# Mutating a minibinder against a mycobacterial sulfate transporter

The target is a sulfate transporter from Mycobacterium sp., possibly a single domain of it.

Target sequence: MATVLRIEGAVDATNARLVAQVVRRFSRLNPPLIVDLSNLDFLGIAGFRELLDLDWERENDQPSCRIVTGAALCRLTRVFTDHDLPVVDSIPEGLHQLDEAIRARRRFISVLARKLELQRATPVVRKFATDS

Starting binder: MSAKEILEIIEEIFEKNKFPHEIIIYMAGDGLGAYFFEEEDKQYLVIIVKENGKEKLKQVKENISEEEADKIVKEEFPFYRKKYFKIRARRIK

A model of the two together, with the target as the first chain:
């Protein structure tokens, strides 16, 4: 289950921070999040900078967010190619990637937990003992 | 629906993610907010303004379509037409 925020209209310097604040609030309270920019009419440099400054990788509580691209974003990403935005082409692709990220994190945590149990169980001595 | 109840619904959406259908956020900034949502089988457009440091309901329209709400927002605030955003928030699956 995910929250989808579809952003429509125009994002420029006059509202970019407010848009970012809404996105940030939902990303904190309602993960996983998909930010859908496919219907956005205009995205200025101020808005693009706010997107770059958002924490898309989400710290310790994984998973992250995904951004559905559109004409407005694509126009900027074609020019500013050195970015790490988590862009996808559709909501279904975004959902799939988020689901995979969640499952991968669960597997990683399971491996880590097993490793910690092995470290606590027996330090060394039992490597030459055989019970039958 | 009272002004207090409407403002509480907006707070719940932002603080508690309680939107069983969806909410549309048209504009937030410059002391202005415009929201479209469904509550108790009625669709509402709510316009909030900040006057003298306080938020007040400027308009409440009941039982209108999203298309009608879009038109009202654009007519009410033509200066902000190119400078506001619309965010459709919903949960899926």
């Amino acid at each position: 289950m995910a929250t989808v925020l579809r952003i429509e209209g125009a994002v420029d310097a006059t509202n970019a921070r407010l848009v970012a604040q809404v996105v940030r609030r939902f990303s904190r309270l309602n993960p996983p999040l998909i930010v859908d920019l496919s219907n956005l009419d205009f995205l200025g440099i101020a808005g693009f900078r706010e997107l770059l400054d958002l924490d898309w990788e989400r710290e310790n509580d994984q998973p992250s967010c995904r951004i559905v691209t559109g004409a407005a974003l694509c126009r900027l990403t074609r020019v500013f190619t050195d970015h790490d935005l988590p862009v996808v082409d559709s909501i279904p692709e975004g959902l799939h990637q988020l689901d995979e990220a969640i499952r991968a994190r669960r597997r990683f945590i399971s491996v880590l937990a097993r490793k910690l149990e092995l470290q606590r169980a027996t330090p060394v001595v039992r490597k030459f003992a055989t019970d039958s | 629906m009272s002004a207090k109840e409407i403002l509480e619904i907006i707070e719940e959406i932002f603080e508690k993610n309680k939107f069983p259908h969806e909410i549309i956020i048209y504009m937030a900034g410059d002391g202005l907010g415009a929201y479209f949502f469904e509550e108790e089988d009625k669709q509402y457009l709510v316009i909030i303004v900040k006057e003298n440091g306080k938020e007040k309901l400027k308009q409440v329209k009941e039982n209108i379509s999203e298309e009608e709400a879009d038109k009202i927002v654009k007519e009410e605030f033509p200066f902000y037409r190119k400078k506001y955003f619309k965010i459709r928030a919903r949960r899926i699956k």

All structures and effects on binding described here are computed, and none has been tested experimentally.

## The binder's first helix, its loop and its fifth strand

The first variant changes N to Y at position 17, a binder loop residue that rests against the target's N30. One would expect it to bind much more weakly than the parent sequence, the best design so far. Y17 finds no stable partner, binder F19 leaves target F26, and the binder's first helix gains contacts with target L18, Q21 and R25. The bulky ring may force the binder to sit differently.

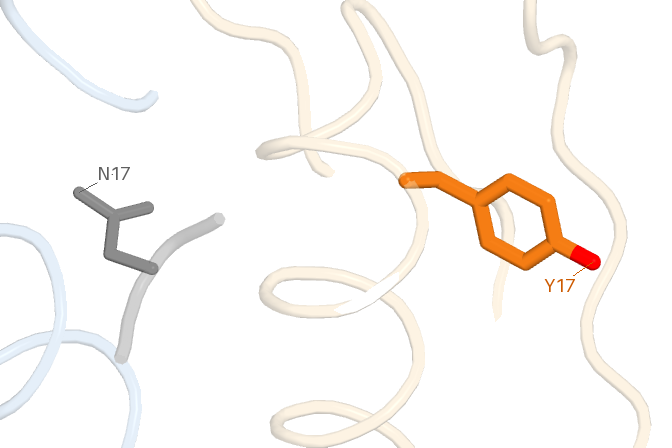
N to Y at position 17, with the old binder superposed on the new pose, the old side chain gray, the new one orange, and no target residue (blue in close-ups) near enough to draw. The close-ups each come from a single predicted structure, whose polar contacts are dashed; a bond that most other predictions lack is treated as absent in the text.

Next comes K to E at position 86, in the binder's fifth strand. K86 lies against target E8, and their backbones are hydrogen bonded. With E86 in place, the binder appears to fall far short of the parent in predicted binding. It has no reliable modeled placement, plausibly because one negative charge now faces another.

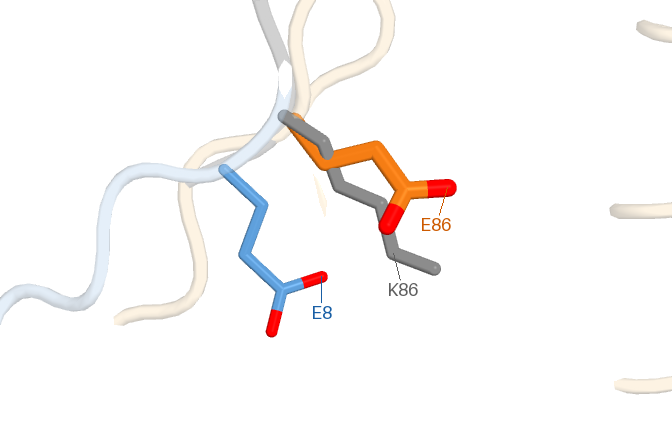
K to E at position 86, beside target E8.

The mutation F to G at position 14 removes a ring in the binder's first helix that leans on target R25 and F26. This variant probably binds about as strongly as the parent, which is kept. The G14 backbone hydrogen bonds to R25, while binder N17 settles against R25 and F26, perhaps compensating for the missing ring.

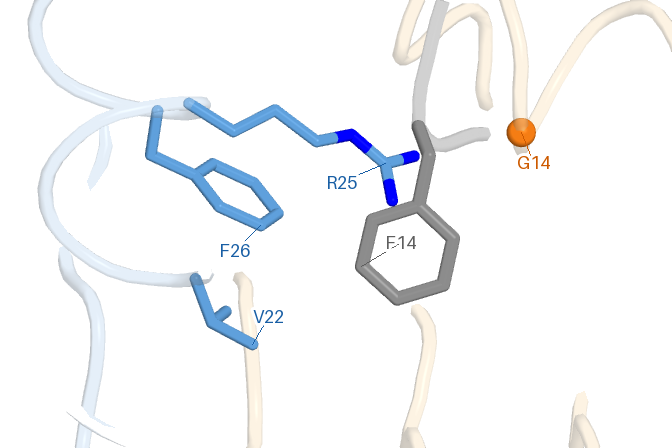
F to G at position 14, with target V22, R25 and F26.

The next variant combines F to L at position 14 with I to S at position 87. Binder F14 meets target R25 and F26, while I87, in the fifth strand, nestles among target L5, I7 and V22. Predicted binding drops sharply, and the complex cannot be modeled with confidence. The mutations are not separated, but since position 14 tolerates glycine, a small polar serine in a hydrophobic site is the likelier cause.

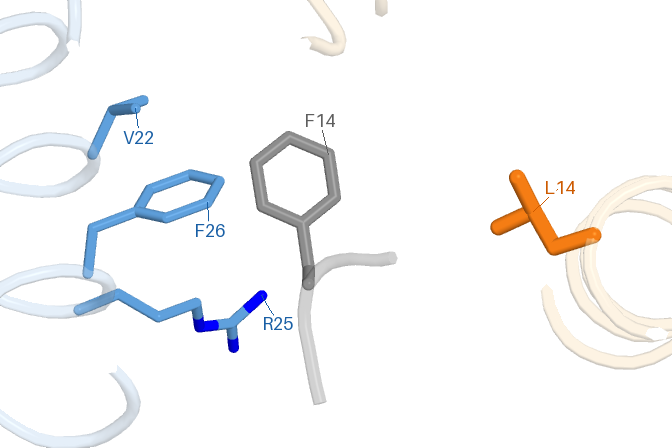
F to L at position 14, superposed on the earlier pose, with target V22, R25 and F26.

Changing I to D at position 87 alone alters that same contact with target L5, I7 and V22. The variant should bind far less tightly than the parent, according to the prediction. No dependable pose emerges. Burying a carboxylate among hydrocarbon side chains strips away its water with nothing in return, which likely explains the loss.

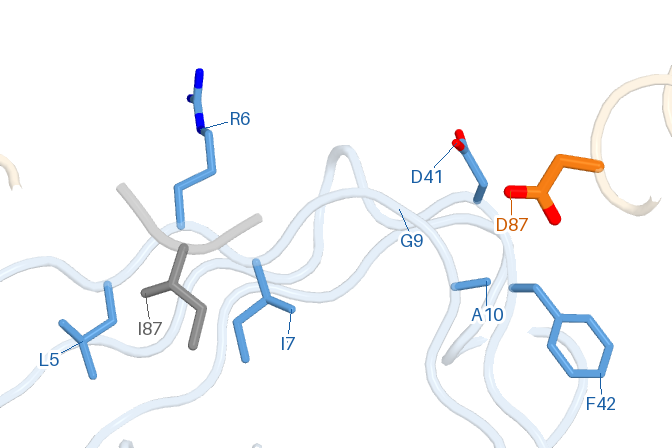
I to D at position 87, superposed on the earlier pose, with target residues including L5, R6 and I7.

Two residues along, A to E at position 89 replaces a binder methyl group that touches target F26. One would expect much weaker binding than the parent's. The binder's placement is again uncertain. Side chains alternate sides along a strand, so position 89 faces the same way as 87, and glutamate is probably too long and too charged for this surface.

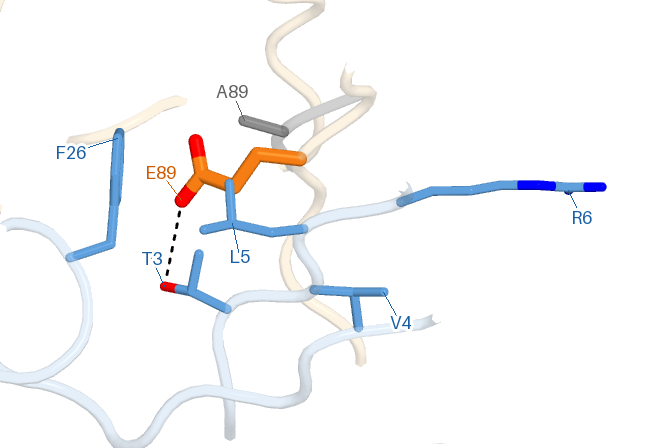
A to E at position 89, with target T3, V4, L5, R6 and F26.

## Aromatic residues and strand neighbors

Back in the binder's helix, F to W at position 14 enlarges the ring beside target R25 and F26. With W14 in place, the modeled binder appears to outbind the parent. Tryptophan keeps those contacts and also reaches target V22, so the gain likely comes from covering more hydrophobic surface. This variant becomes the parent sequence.

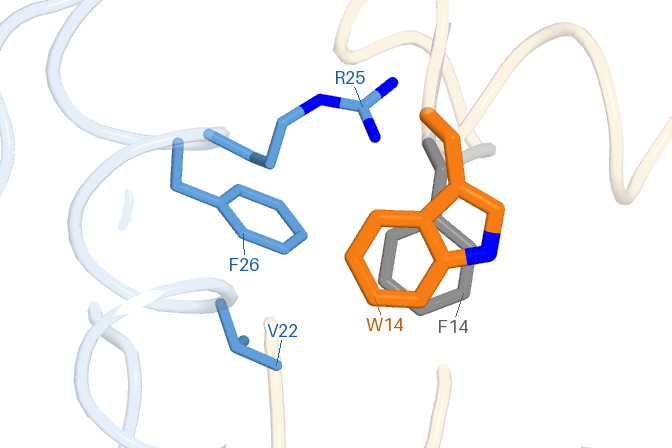
F to W at position 14, with target V22, R25 and F26.

Two binder rings change together with F to A at position 19 and F to E at position 85. In the loop, F19 only grazes target T3 and F26; in the fifth strand, F85 covers target N15, L18 and V19. The variant probably binds far less strongly. A19 has no lasting contact, and E85 turns to hydrogen bond with target N15 and the A10 backbone. These bonds, and a new salt bridge from binder E11 to target R25, apparently cannot replace the lost packing, though either mutation could be responsible.

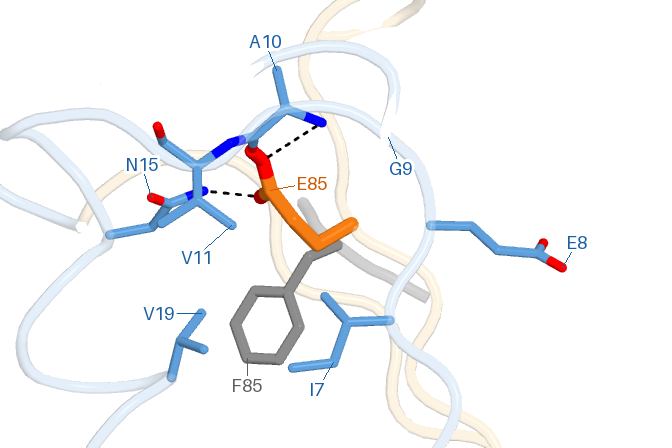
F to E at position 85, with target residues including A10, N15 and V19.

Another pair, K to N at position 86 and R to I at position 91, alters the fifth strand. In this parent, K86 forms a salt bridge with target E8, while R91 lies against target M1 and P31 and hydrogen bonds to T3. Binding is predicted to drop steeply, and the model offers no trustworthy pose. Asparagine cannot form a salt bridge and isoleucine has no side-chain donor, so both losses may contribute.

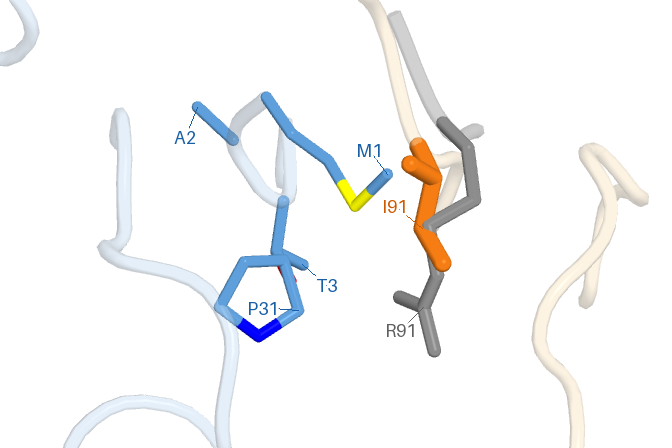
R to I at position 91, with target M1, A2, T3 and P31.

## The loop near the target's F26 and N30

The single mutation F to L at position 19 swaps the binder ring that brushes target T3 and F26 for a branched side chain. This variant should bind less tightly than the parent in the model. L19 sits against F26, while binder K83 loses its packing against target D12. The local contacts do not readily explain the decline; the ring may help shape the loop.

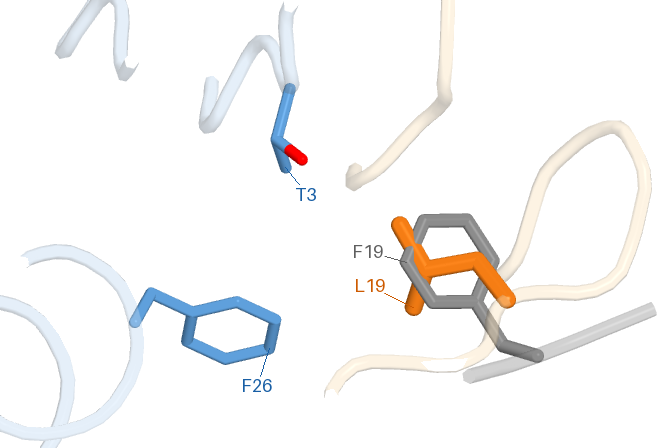
F to L at position 19, with target T3 and F26.

With N to G at position 17, the binder gives up a side chain that now touches target F26 and L29 and hydrogen bonds to the N30 backbone. One would expect this variant to bind more tightly than the parent. G17 only skims L29 and N30, and binder R91 gains a hydrogen bond to N30, although binder K83 loses its salt bridge to target D12. Glycine may let the loop turn more easily or leave room for R91. The mutation is carried forward.

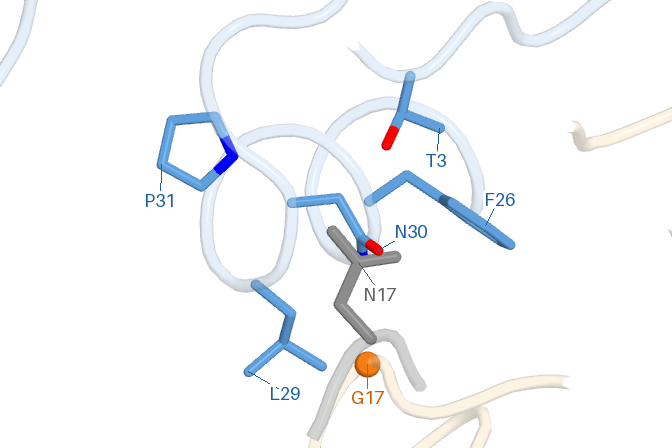
N to G at position 17, with target T3, F26, L29, N30 and P31.

Then G to W at position 17 puts the largest side chain where the binder only lightly meets target L29 and N30. With W17 in place, the binder appears to underperform the parent badly in predicted binding. The ring spreads over target T3, F26, L29 and N30, but binder F19 loses T3 and F26, and binder R91 loses its hydrogen bond to T3. Tryptophan seems to win its contacts by displacing its neighbors.

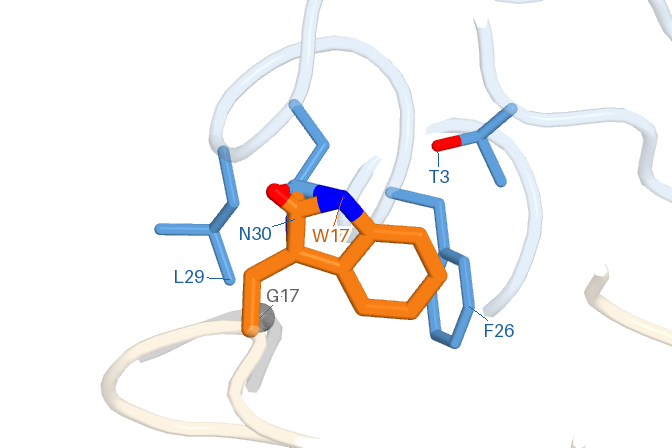
G to W at position 17, with target T3, F26, L29 and N30.

## The hydrophobic patch and its rim

The mutation I to W at position 87 enlarges the binder side chain seated on target L5 and V22. The variant probably binds much less strongly. W87 also reaches target I7, V19 and V23, while binder R91 loses its hydrogen bond to target N30. Hydrophobicity alone is evidently not enough, and the large ring may keep the strand from seating properly.

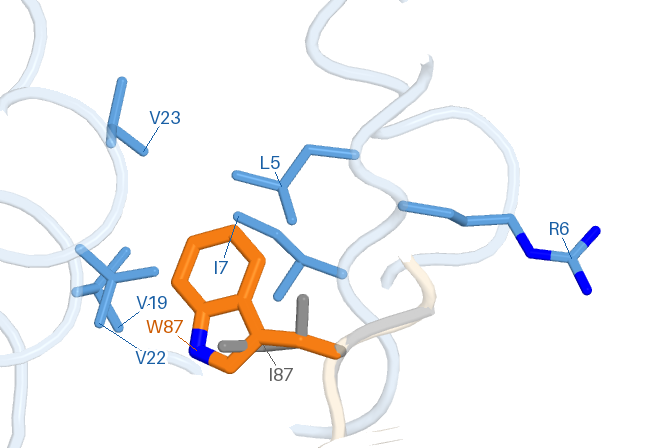
I to W at position 87, with target L5, R6, I7, V19, V22 and V23.

The following variant makes F to N at position 19 and K to M at position 93. Binder F19 now rests on target T3 and F26, and the terminal K93 is in slight contact with target M1. Computed binding falls a long way. N19 holds no consistent contact, M93 stays marginal, and binder W14 and F85 lose target V22 and L18, respectively. Position 19 is the likelier cause, given the leucine result, but this pair cannot establish that.

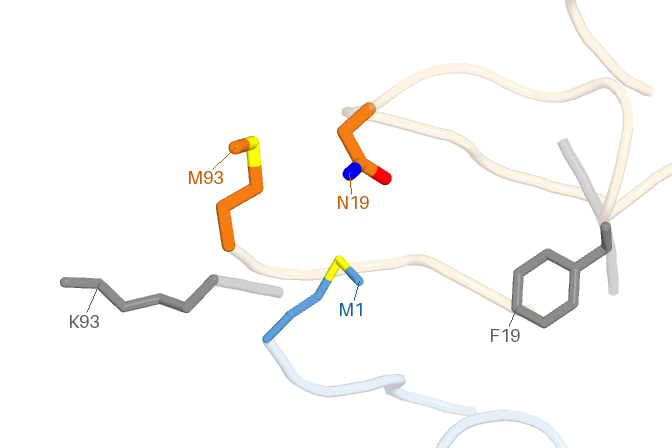
F to N at position 19 and K to M at position 93, with the old binder superposed on the new pose and target M1 shown.

Next, W to F at position 14 accompanies G to D at position 17. Binder W14 contacts target V22 and F26 and makes a backbone hydrogen bond to R25, while G17 skims L29 and N30. The variant should have far lower predicted affinity than the parent. F14 touches R25 and F26 but misses V22, D17 finds no firm partner, and binder R91 loses target N30. Both mutations remove an earlier favorable residue, so the cost is plausibly shared.

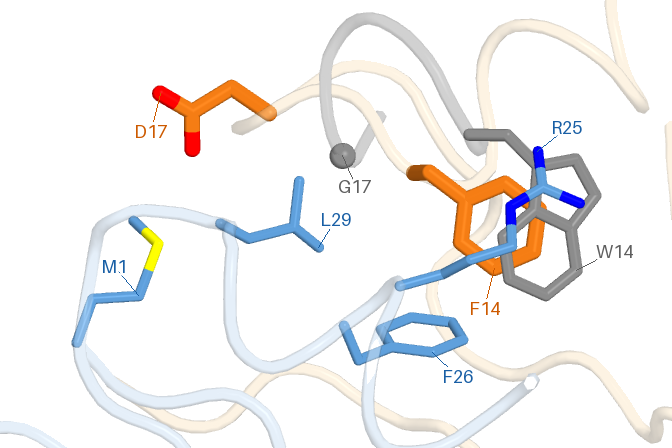
W to F at position 14 and G to D at position 17, with the old binder superposed on the new pose and target M1, R25, F26 and L29 shown.

## Along the paired strands

The mutation I to Y at position 92 affects the end of the binder's fifth strand, where isoleucine pairs its backbone with target A2 and lies against A2, V4 and L95. One would expect this variant to bind about as tightly as the parent, which is retained. Y92 preserves the backbone pairing and the contacts with V4 and L95, suggesting that this site has room for different hydrophobic shapes.

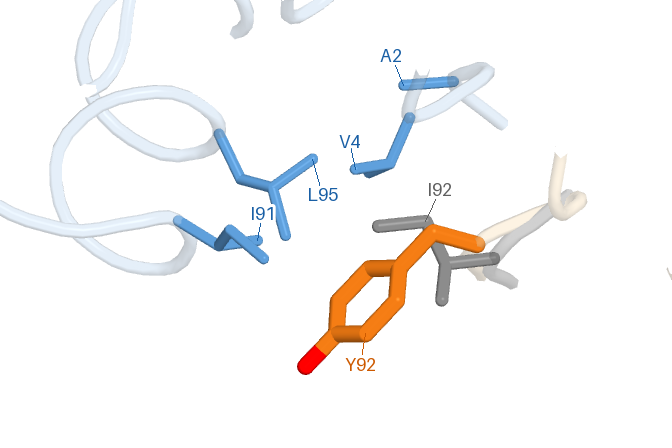
I to Y at position 92, with target A2, V4, I91 and L95.

Now R to H at position 88 is combined with K to N at position 93. Binder R88 pairs with target R6 through the backbone, and K93 just reaches target M1. With both in place, the modeled binder appears to outbind the parent. H88 keeps the pairing and also lies against R6 and hydrogen bonds to it, while N93 grazes M1 and L95. Binder K83 regains its salt bridge to target D12 and bonds to T14, though binder F19 loses its contacts. Less positive charge beside R6 may help, but neither mutation is tried alone. Both are carried forward.

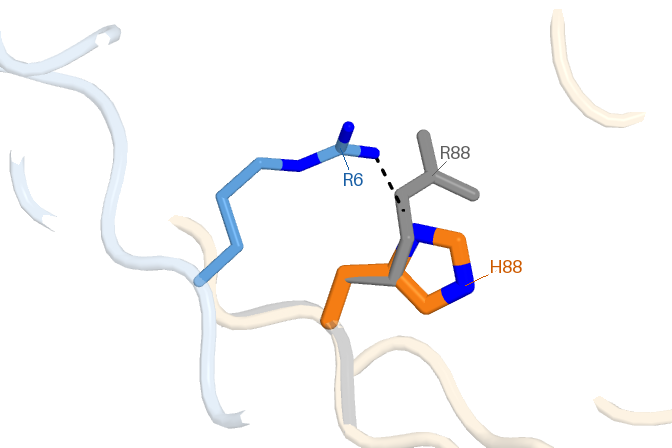
R to H at position 88, beside target R6.

The mutations I to H at position 87 and A to H at position 89 replace the binder side chains facing target L5, V22 and F26. This variant probably binds far less strongly, and its position on the target is unresolved. Polar rings likely suit this close hydrophobic fit poorly, though their separate effects are unknown.

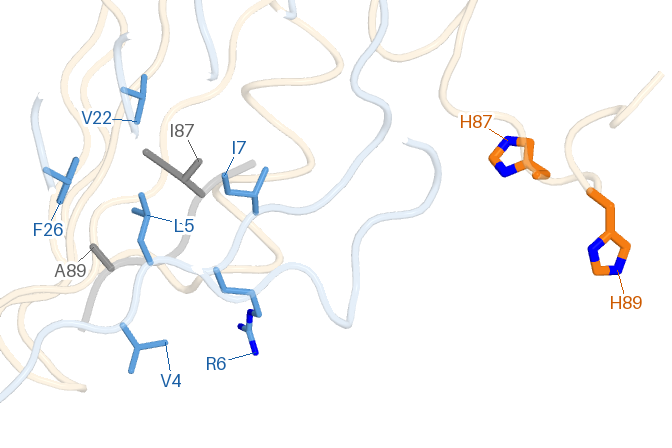
I to H at position 87 and A to H at position 89, superposed on the earlier pose, with target residues including L5, I7, V22 and F26.

## What the target wants from a binder

The best design carries W14, G17, H88 and N93. Its interface is confidently modeled, and it is predicted to bind far better than the starting binder.

Final binder: MSAKEILEIIEEIWEKGKFPHEIIIYMAGDGLGAYFFEEEDKQYLVIIVKENGKEKLKQVKENISEEEADKIVKEEFPFYRKKYFKIHARRIN

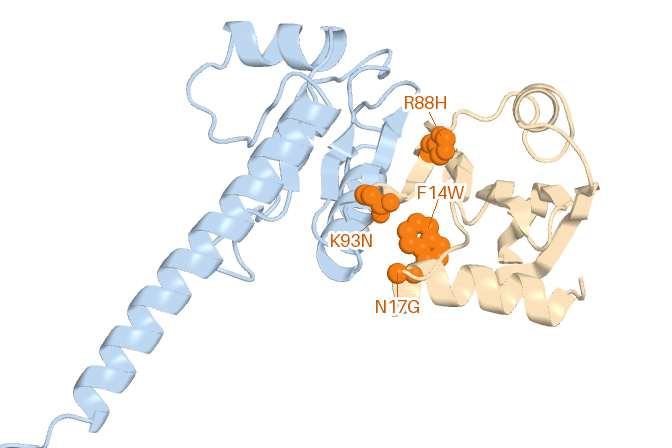
The final complex, with the target pale blue, the binder pale orange and the side chains that differ from the start as orange spheres.

The predictions favor a binder strand whose positions 86, 88, 90 and 92 pair through the backbone with target E8, R6, V4 and A2. Its hydrophobic face is best served by F85 on target L18 and V19, a medium-sized I87 on L5 and V22, and a small A89 on F26. Binder W14 and M27 extend this cover, and position 92 accepts isoleucine or tyrosine.

Around that patch, the models favor lysines at binder positions 83 and 86 near target D12 and E8, and R91 as a hydrogen-bond donor to target T3 and N30. Histidine at 88 looks suitable beside target R6, although it appears only together with N93. The loop does best with glycine at 17 and phenylalanine at 19, even though F19 ends without a steady target contact.

The predictions argue against negative charge facing target E8, charged or polar side chains at binder positions 87 and 89, and bulky rings at 17 or 87, even when those rings touch more of the target.